User: The target is a DinB family protein from Brevibacillus agri: MLGHLCDSAINNLARFVRAQTEQPYALIPYQQDEWVKAQAYQARPAFEIVQLWSSLNRSVVAVMAAMPPAACEHACILADGTTVSLRWLMEDYVAHMGHHLGQLSGSLARARRLTSIPFGDALRAQK

The starting design is a 92-residue minibinder: SDDAFFIMLRMMKRFGYDVDEFEAIFEELNGLNKEEAKQKLEAIFEAAKEDGIDMDMLFSLLMILVEFVPDPKLKEYLQKFIEDYKKEEEQQ

A model of the two together, with the target as the first chain:
Amino acid sequence: MLGHLCDSAINNLARFVRAQTEQPYALIPYQQDEWVKAQAYQARPAFEIVQLWSSLNRSVVAVMAAMPPAACEHACILADGTTVSLRWLMEDYVAHMGHHLGQLSGSLARARRLTSIPFGDALRAQK
Amino acid sequence: SDDAFFIMLRMMKRFGYDVDEFEAIFEELNGLNKEEAKQKLEAIFEAAKEDGIDMDMLFSLLMILVEFVPDPKLKEYLQKFIEDYKKEEEQQ
Repeated sequence: MLGHLCDSAINNLARFVRAQTEQPYALIPYQQDEWVKAQAYQARPAFEIVQLWSSLNRSVVAVMAAMPPAACEHACILADGTTVSLRWLMEDYVAHMGHHLGQLSGSLARARRLTSIPFGDALRAQK
Repeated sequence: SDDAFFIMLRMMKRFGYDVDEFEAIFEELNGLNKEEAKQKLEAIFEAAKEDGIDMDMLFSLLMILVEFVPDPKLKEYLQKFIEDYKKEEEQQ
């Protein structure tokens, strides 16, 4: 999973940069399993892959923050032929991560409630 | 701190995704000693397994979150614990 997140960041960073000057920009899809294999993530320490993820997304944030407003409206052509704006493409990248966190966050809130109550919450509940 | 990960969490929240639990987990871990933090993570992993959550996704996101823990001894301890838990899970 962590390696897939790095590859998503690599490919989307490239898209956000290229779509500023290529109009319309035809999105270049990538093969996720081939990328993970070529990157050899399973042979690398997890902390190294986390640092890679962090650095890539720091760059993504910097590119988004510096983007001229006019570039946000550039046309991007998805693999299925659908046309969207570069703004939409950037928002979709953030939303994909937000979807993953949202799925986990809801279940984690329930799990924490069920597993925390007998320990510290019993003392707090007496108040 | 306001690094790229937390800026992205705020952006996700603007799109209506509930990320408050991940922010809360981070704050709680930073306030806990090693044994308390370990116990909380164990409880989260076991409850997540019962709910059928994608454990590979959970391990990945927690490893990312733990990278931003300021105490280097706690960070190293939690990274090791998550890795060991993940290894044991994969061998079942």

Where does it sit?

Reply: It lies across the target's helices. Binder helix 1 runs past target Trp53, Val61 and Val94, helices 2 and 3 meet the stretch around target Leu108, Arg110 and Arg112, and helix 4 reaches target Met1, Leu2 and Val50. All structures and binding effects here come from computation, not experiment. Each step is compared with the reference, the best design so far. Replaced residues always belong to the binder, and the partners named for them belong to the target.

User: The first step puts glutamine in place of Phe15, which rests on target Glu91 and Val94 from helix 1, and asparagine in place of Glu67, which touches Val50 from helix 4. What happens?

Reply: The design ranks far higher and becomes the reference. Gln15 hydrogen-bonds to the backbone of Glu91, while Asn67 keeps Val50 and adds a hydrogen bond to Gln51. Neutral amides may suit these partly polar spots, though either replacement could be responsible.

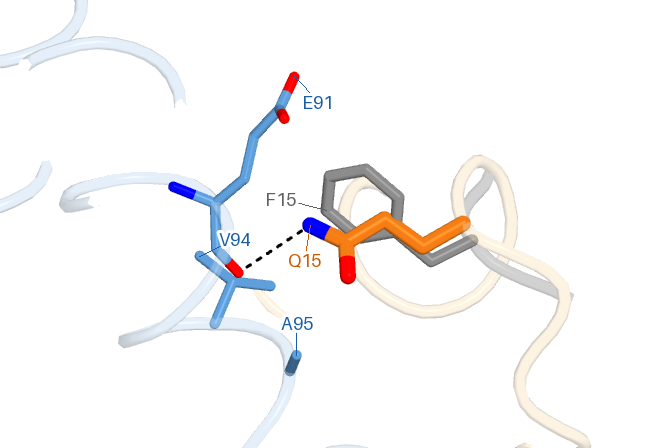
Glutamine in place of Phe15 near target Glu91, Val94 and Ala95, with the old side chain gray, the new orange and the target's residues blue. These views use one predicted model apiece and draw its polar contacts as dashes; the discussion ignores those that don't recur across predictions.

User: In helix 3, Ala43 touches target Ala111, while Ala47 touches Ser107 and makes a backbone hydrogen bond with Arg110. What about valine in place of each?

Reply: That comes out ahead in the prediction, and both valines join the reference. Val43 reaches Ala111, Leu114 and Thr115; Val47 lies against Ser107, Arg110 and Ala111. The branched side chains probably fill space that alanine leaves empty.

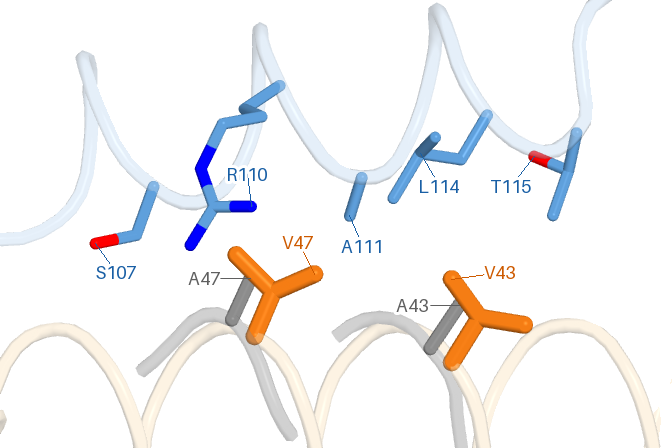
Valine in place of Ala43 and Ala47, with target Ser107, Arg110, Ala111, Leu114 and Thr115.

User: Glu28 in helix 2 forms a salt bridge with target Arg112. Asp51 in helix 3 forms one with Arg110 and hydrogen-bonds to Ser107. Suppose we put tryptophan in place of Glu28 and leucine in place of Asp51?

Reply: The result is a much poorer predicted binder, so the reference stays. Trp28 still touches Arg112 and Leu51 meets Ala111, but neither can pair with a positive charge. Nonpolar contact seems a poor substitute for those salt bridges.

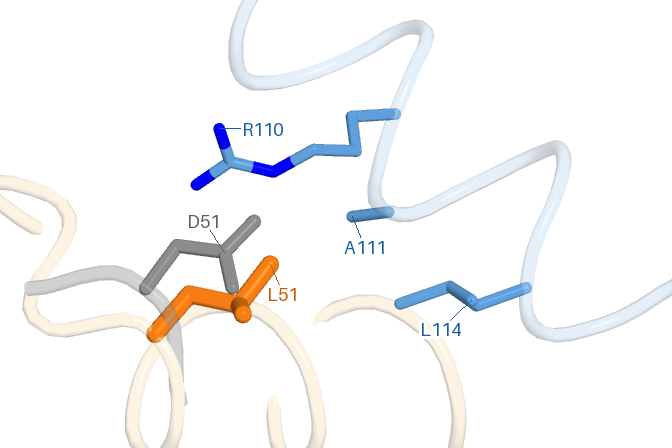
Leucine in place of Asp51 near target Arg110, Ala111 and Leu114, with the old binder laid onto the new pose.

User: Next is valine in place of Tyr17, a loop residue covering target Ala95, Gly98 and His99, with glutamine in place of Leu61, which meets Met97, His100, Leu101 and Leu104 from helix 4.

Reply: This ranks far lower and is dropped. Val17 reaches only Gly98, and Gln61 keeps just Leu101 and Leu104. The likely costs are a smaller cover over the target helix and a polar group in a greasy patch.

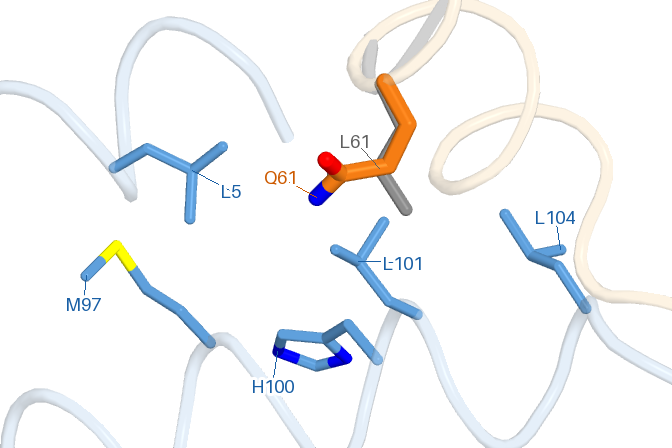
Glutamine in place of Leu61, with target Leu5, Met97, His100, Leu101 and Leu104.

User: What about phenylalanine in place of both Gln15, with its bond to target Glu91's backbone, and Ile44, which touches Ala111 from helix 3?

Reply: The pair falls far behind in the prediction and is not kept. Phe15 returns to Glu91 and Val94 without the hydrogen bond, and Phe44 spreads over Ser107, Leu108 and Ala111. Both comparisons at position 15 favor the design with glutamine, but each includes another replacement, and the bulky ring at 44 may also fit poorly.

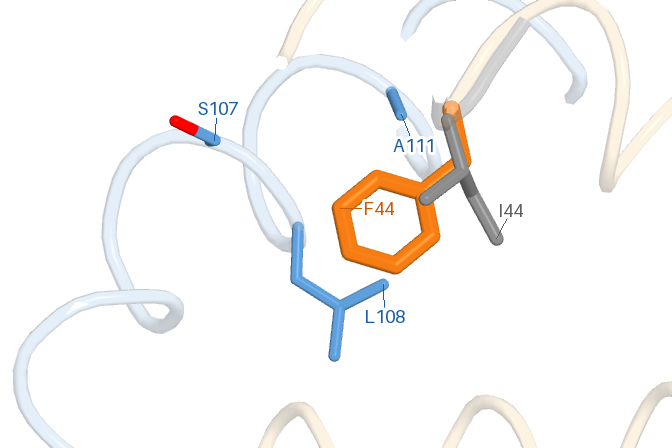
Phenylalanine in place of Ile44, with target Ser107, Leu108 and Ala111.

User: Met11 in helix 1 touches target Met64 and Val94, and Lys40 in helix 3 hydrogen-bonds to Thr115. How do leucine in place of Met11 and glutamine in place of Lys40 fare?

Reply: They rank about level, leaving the reference unchanged. Leu11 holds Val94 but loses Met64, and Gln40 touches Thr115 without bonding. Those lost interactions may be minor, or offset by binder Met8 settling against target Tyr93 and Val94.

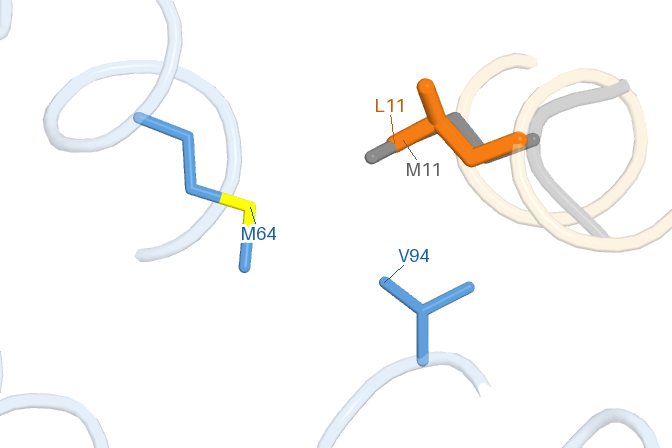
Leucine in place of Met11, with target Met64 and Val94.

User: In helix 4, Asp56 hydrogen-bonds to target Met1's backbone, and Met57 lies against Met1, His100 and Leu104. What of serine in place of Asp56 and leucine in place of Met57?

Reply: The prediction is essentially a tie, and the reference stands. Ser56 only grazes Met1, while Leu57 keeps Met1 and His100. The aspartate's bond appears dispensable, and leucine seems an adequate hydrophobic stand-in.

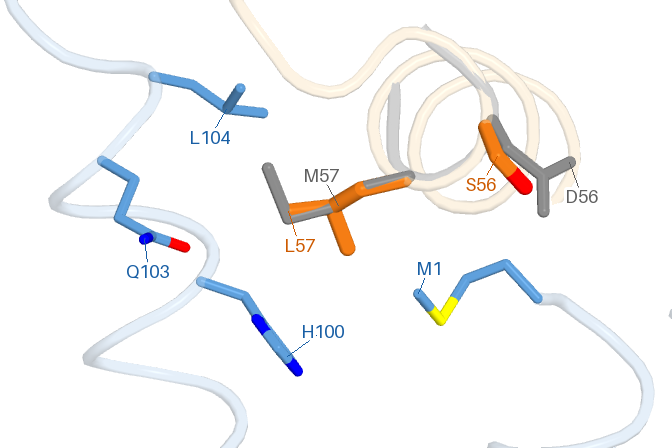
Serine in place of Asp56 and leucine in place of Met57, with target Met1, His100, Gln103 and Leu104.

User: Nearby, Ser60 touches target Met1 and Leu2, bonding to the latter's backbone, and Glu83 in helix 5 touches Ala46. And with aspartate in place of Ser60 and lysine in place of Glu83?

Reply: That ranks lower and is set aside. Asp60 bonds to the backbone of both Met1 and Leu2, but binder Asp56 and Met57 lose their hold on Met1, and Lys83 finds no lasting partner. The new bond may simply come at its neighbors' expense.

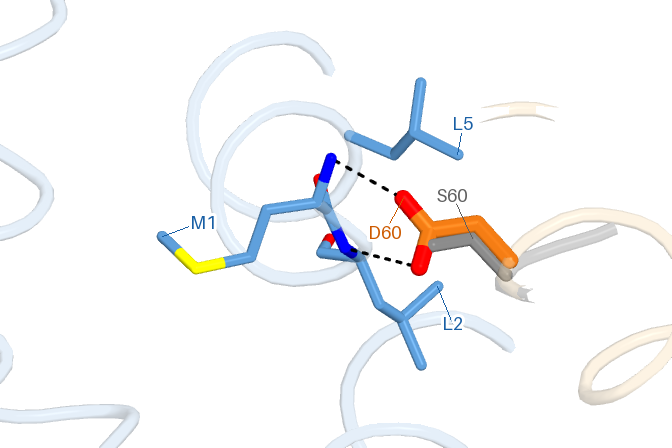
Aspartate in place of Ser60, with target Met1, Leu2 and Leu5.

User: Consider phenylalanine in place of Val43, which sits on target Ala111, Leu114 and Thr115, plus leucine in place of Ile64, which meets Leu2 and Trp53 from helix 4.

Reply: It comes out far behind in the prediction, so neither is kept. Phe43 reaches Phe119 and keeps Leu114 and Thr115, but leaves Ala111, as does binder Ile44. Leu64 adds Val50 to the old partners. The ring may be too large for helix 3 to sit closely, though the leucine could also contribute.

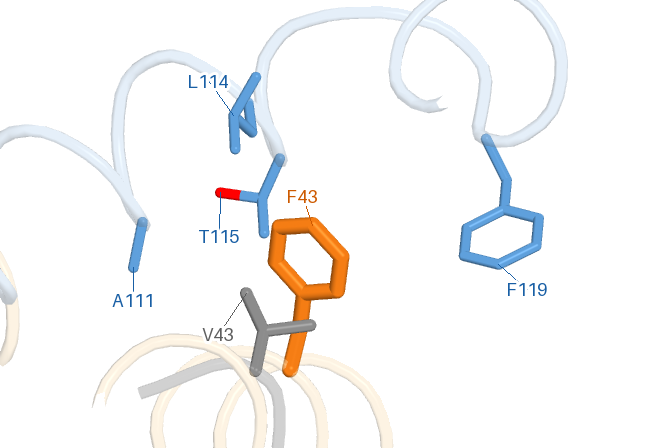
Phenylalanine in place of Val43, with target Ala111, Leu114, Thr115 and Phe119.

User: Glu28 pairs with target Arg112, and Glu50 in helix 3 with Arg110. What follows from isoleucine in place of Glu28 and glutamine in place of Glu50?

Reply: A far poorer predicted binder, which is discarded. Ile28 still touches Arg112, Gln50 scarcely reaches Arg110, and both salt bridges vanish. Glutamine keeps glutamate's size without its charge, so this again suggests that the arginines want acidic partners.

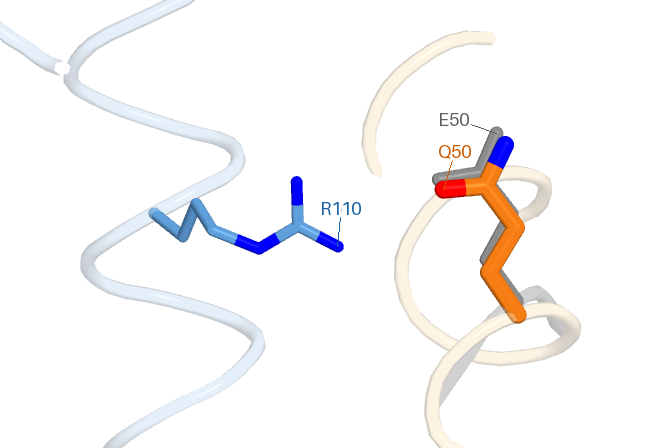
Glutamine in place of Glu50, beside target Arg110.

User: Met12 in helix 1 spans target Val94, Met97, Gly98 and Leu101. How about leucine in place of Met12, with alanine in place of Val43, the residue against Ala111, Leu114 and Thr115?

Reply: The design ranks lower, and the reference holds. Leu12 no longer reaches Leu101, and Ala43 only brushes Ala111 and Thr115. Both shorter side chains probably leave gaps. Designs with alanine or phenylalanine at 43 trail those with valine, hinting at an intermediate size.

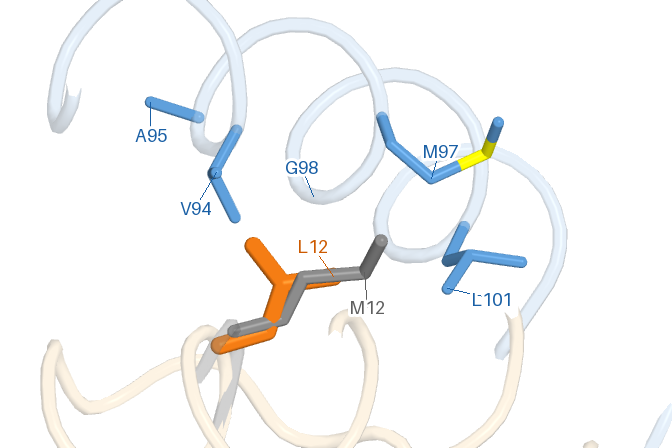
Leucine in place of Met12, with target Val94, Ala95, Met97, Gly98 and Leu101.

User: Gln15 bonds to target Glu91's backbone, while Asn67 touches Val50 and bonds to Gln51. What if we put methionine in place of Gln15 and histidine in place of Asn67?

Reply: It comes out even in the prediction, so the amides stay. Met15 lies along Glu91, Val94 and Ala95, and His67 against Val50 and Gln51. Neither hydrogen bond survives, so neither looks essential. A flexible, unbranched side chain may be what suits position 15.

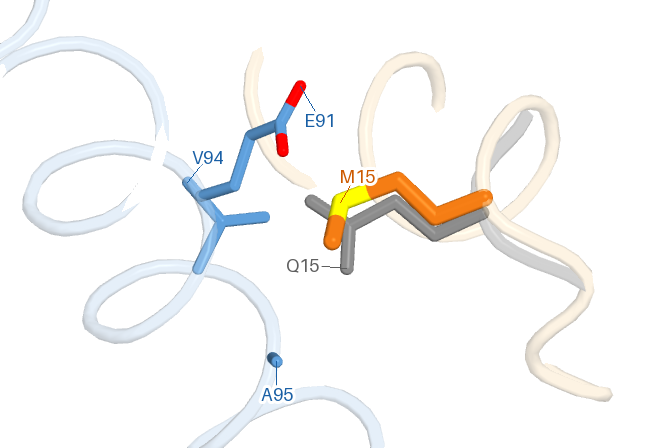
Methionine in place of Gln15, with target Glu91, Val94 and Ala95.

User: Glu21 in helix 2 touches target Leu108 and Ala109 and pairs with Arg112; Phe68 in helix 4 touches Trp53. What do aspartate in place of Glu21 and methionine in place of Phe68 do?

Reply: The ranking hardly moves, and the reference is retained. Asp21 preserves the contacts and the salt bridge, so either acid appears to serve. Met68 has no persistent partner, suggesting the ring there adds little.

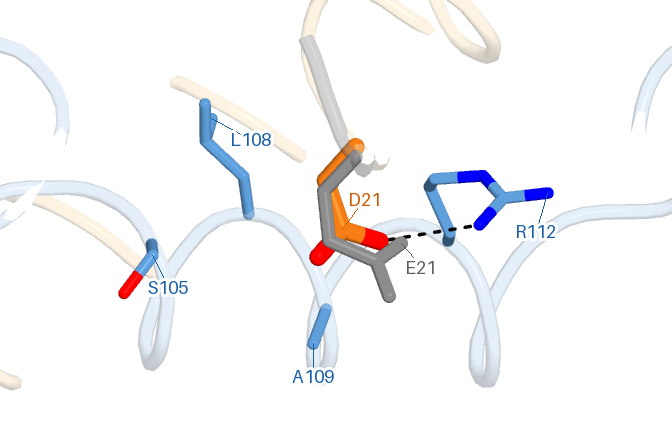
Aspartate in place of Glu21, with target Ser105, Leu108, Ala109 and Arg112.

User: Now take leucine in place of Phe22, which rests on target Leu101 and Leu108 from helix 2, and tyrosine in place of Asp56, which bonds to Met1's backbone.

Reply: This is a poorer predicted binder and goes no further. Leu22 keeps both partners and Tyr56 leans on Met1, but binder Met57 and Leu58 lose target Leu104. Since the design with serine at 56 tolerates losing the bond, tyrosine's bulk or leucine's smaller volume is a likelier cause.

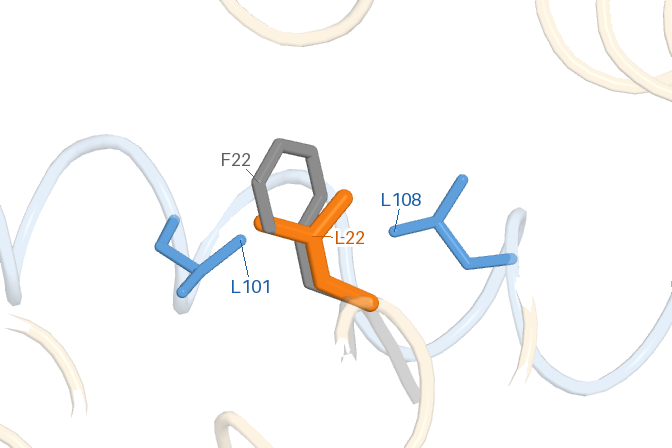
Leucine in place of Phe22, with target Leu101 and Leu108.

User: Val47 touches target Ser107, Arg110 and Ala111, and Glu50 pairs with Arg110. How does serine in place of Val47 fare alongside arginine in place of Glu50?

Reply: It falls behind in the prediction and is left out. Ser47 retains only Ala111, while Arg50 makes just a glancing contact with Leu114. Thinner packing and a positive charge near Arg110 are both plausible costs.

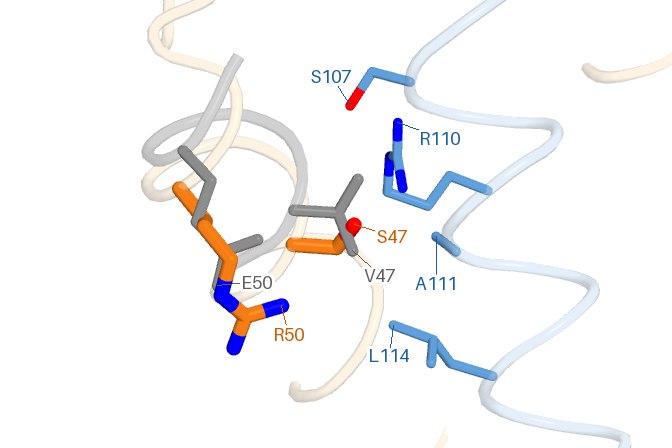
Serine in place of Val47 and arginine in place of Glu50, with target Ser107, Arg110, Ala111 and Leu114.

User: What about asparagine in place of Ala24, which touches target Arg112 from helix 2, and glutamate in place of Asp51, the partner of Ser107 and Arg110?

Reply: That ranks lower, so the reference remains. Asn24 still touches Arg112. Glu51 keeps the bond to Ser107 but loses the salt bridge despite having the same charge. Side-chain length may therefore matter at 51, though asparagine's share is unknown.

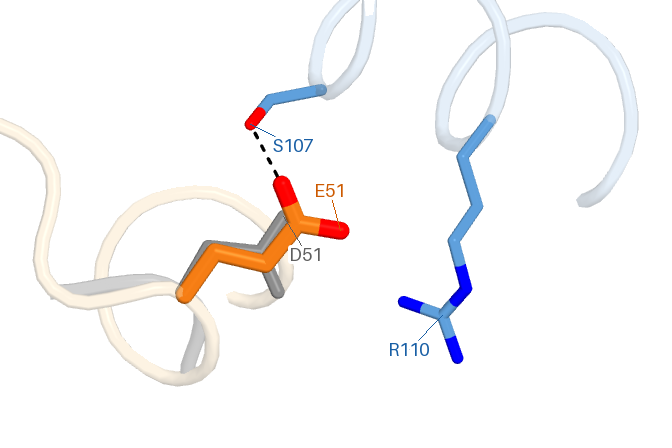
Glutamate in place of Asp51, with target Ser107 and Arg110.

User: Leu9 in helix 1 only skims target Leu101, and Ile64 meets Leu2 and Trp53. Suppose we use lysine in place of Leu9 and leucine in place of Ile64?

Reply: The design ranks much lower and is not adopted. Lys9 has no stable target contact, and Leu64 touches Val50 and Trp53 but not Leu2. Both designs with Leu64 fare badly, even the one that keeps Leu2, so its shape may be at fault. Lysine could also disturb the binder's own packing.

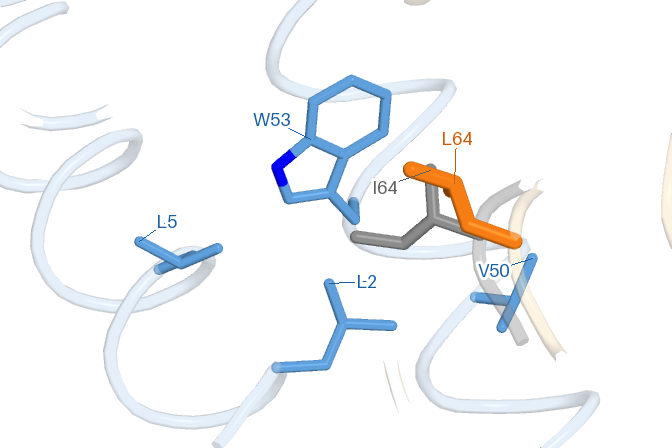
Leucine in place of Ile64, with target Leu2, Leu5, Val50 and Trp53.

User: And valine in place of Ile64, again beside target Leu2 and Trp53, with glutamine in place of Asn67, which touches Val50 and bonds to Gln51?

Reply: It comes out behind in the prediction, leaving the reference in place. Val64 keeps only Trp53. Gln67 bonds to Gln51 and Ser54 but leaves Val50. The extra bond apparently cannot make up for the lost nonpolar packing.

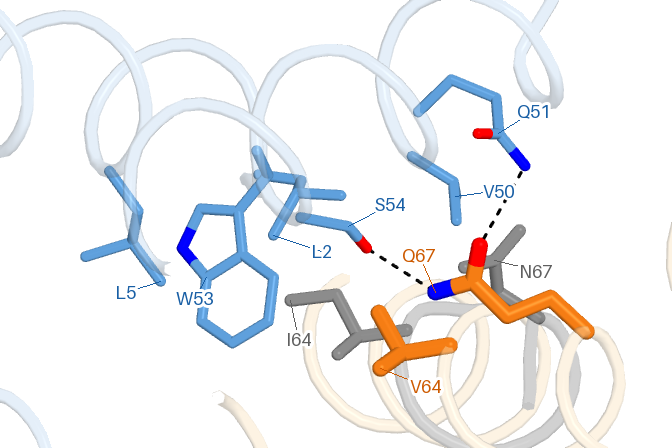
Valine in place of Ile64 and glutamine in place of Asn67, with target Leu2, Leu5, Val50, Gln51, Trp53 and Ser54.

User: How about phenylalanine in place of Leu9, at the edge of target Leu101, and serine in place of Ile64, between Leu2 and Trp53?

Reply: That makes a far poorer predicted binder, also dropped. Phe9 settles on Leu101, but Ser64 hardly reaches Val50 or Trp53 and loses Leu2. A small polar residue probably leaves this hydrophobic site underfilled, although the new ring may share the blame.

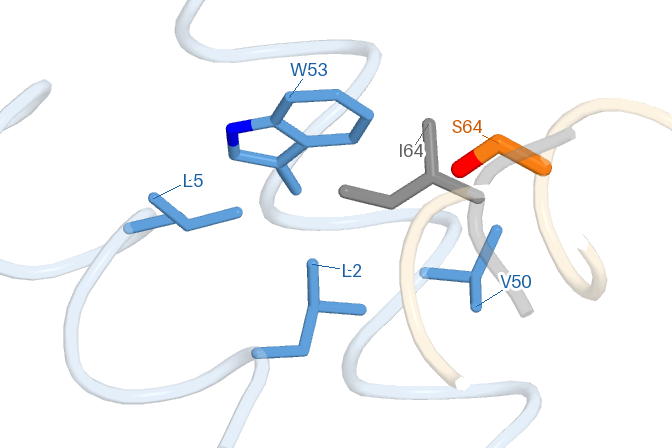
Serine in place of Ile64, with target Leu2, Leu5, Val50 and Trp53.

User: Which design is best overall?

Reply: The one with glutamine in place of Phe15, valine in place of Ala43 and Ala47, and asparagine in place of Glu67. It ranks far higher than the start, with a confidently predicted interface.

Its sequence is: SDDAFFIMLRMMKRQGYDVDEFEAIFEELNGLNKEEAKQKLEVIFEVAKEDGIDMDMLFSLLMILVNFVPDPKLKEYLQKFIEDYKKEEEQQ

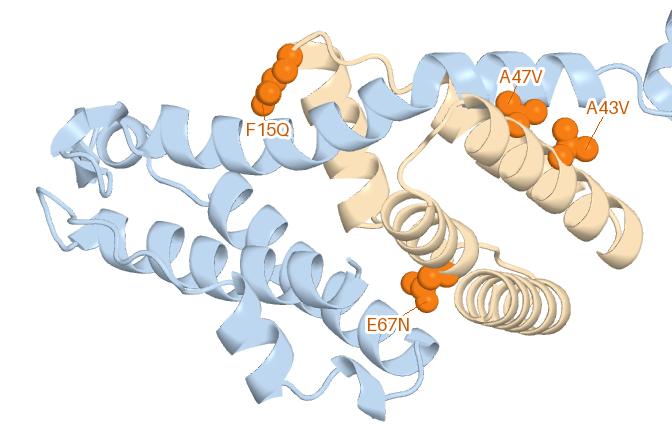
The whole final complex, with the target pale blue, the binder pale orange and the side chains that differ from the start as orange spheres.

User: So what does this target want from a binder?

Reply: The predictions favor a well-fitted hydrophobic center, though paired replacements make each position's role an inference. Binder Met12, Phe22 and Leu61 gather around target Leu101, Tyr17 covers target Gly98, and Ile64 fits against target Leu2 and Trp53. Valines at binder positions 43 and 47 suit the surface around target Ala111.

They also favor acids facing the arginines: binder Glu28 and either acid at 21 for target Arg112, and binder Glu50 and Asp51 for target Arg110. Glutamine at binder position 15 with asparagine at 67 does about as well as methionine with histidine.

The predictions argue against removing those charges, adding large rings at binder positions 43 or 44, putting polar residues at 47, 61 or 64, or reshaping Ile64 even conservatively.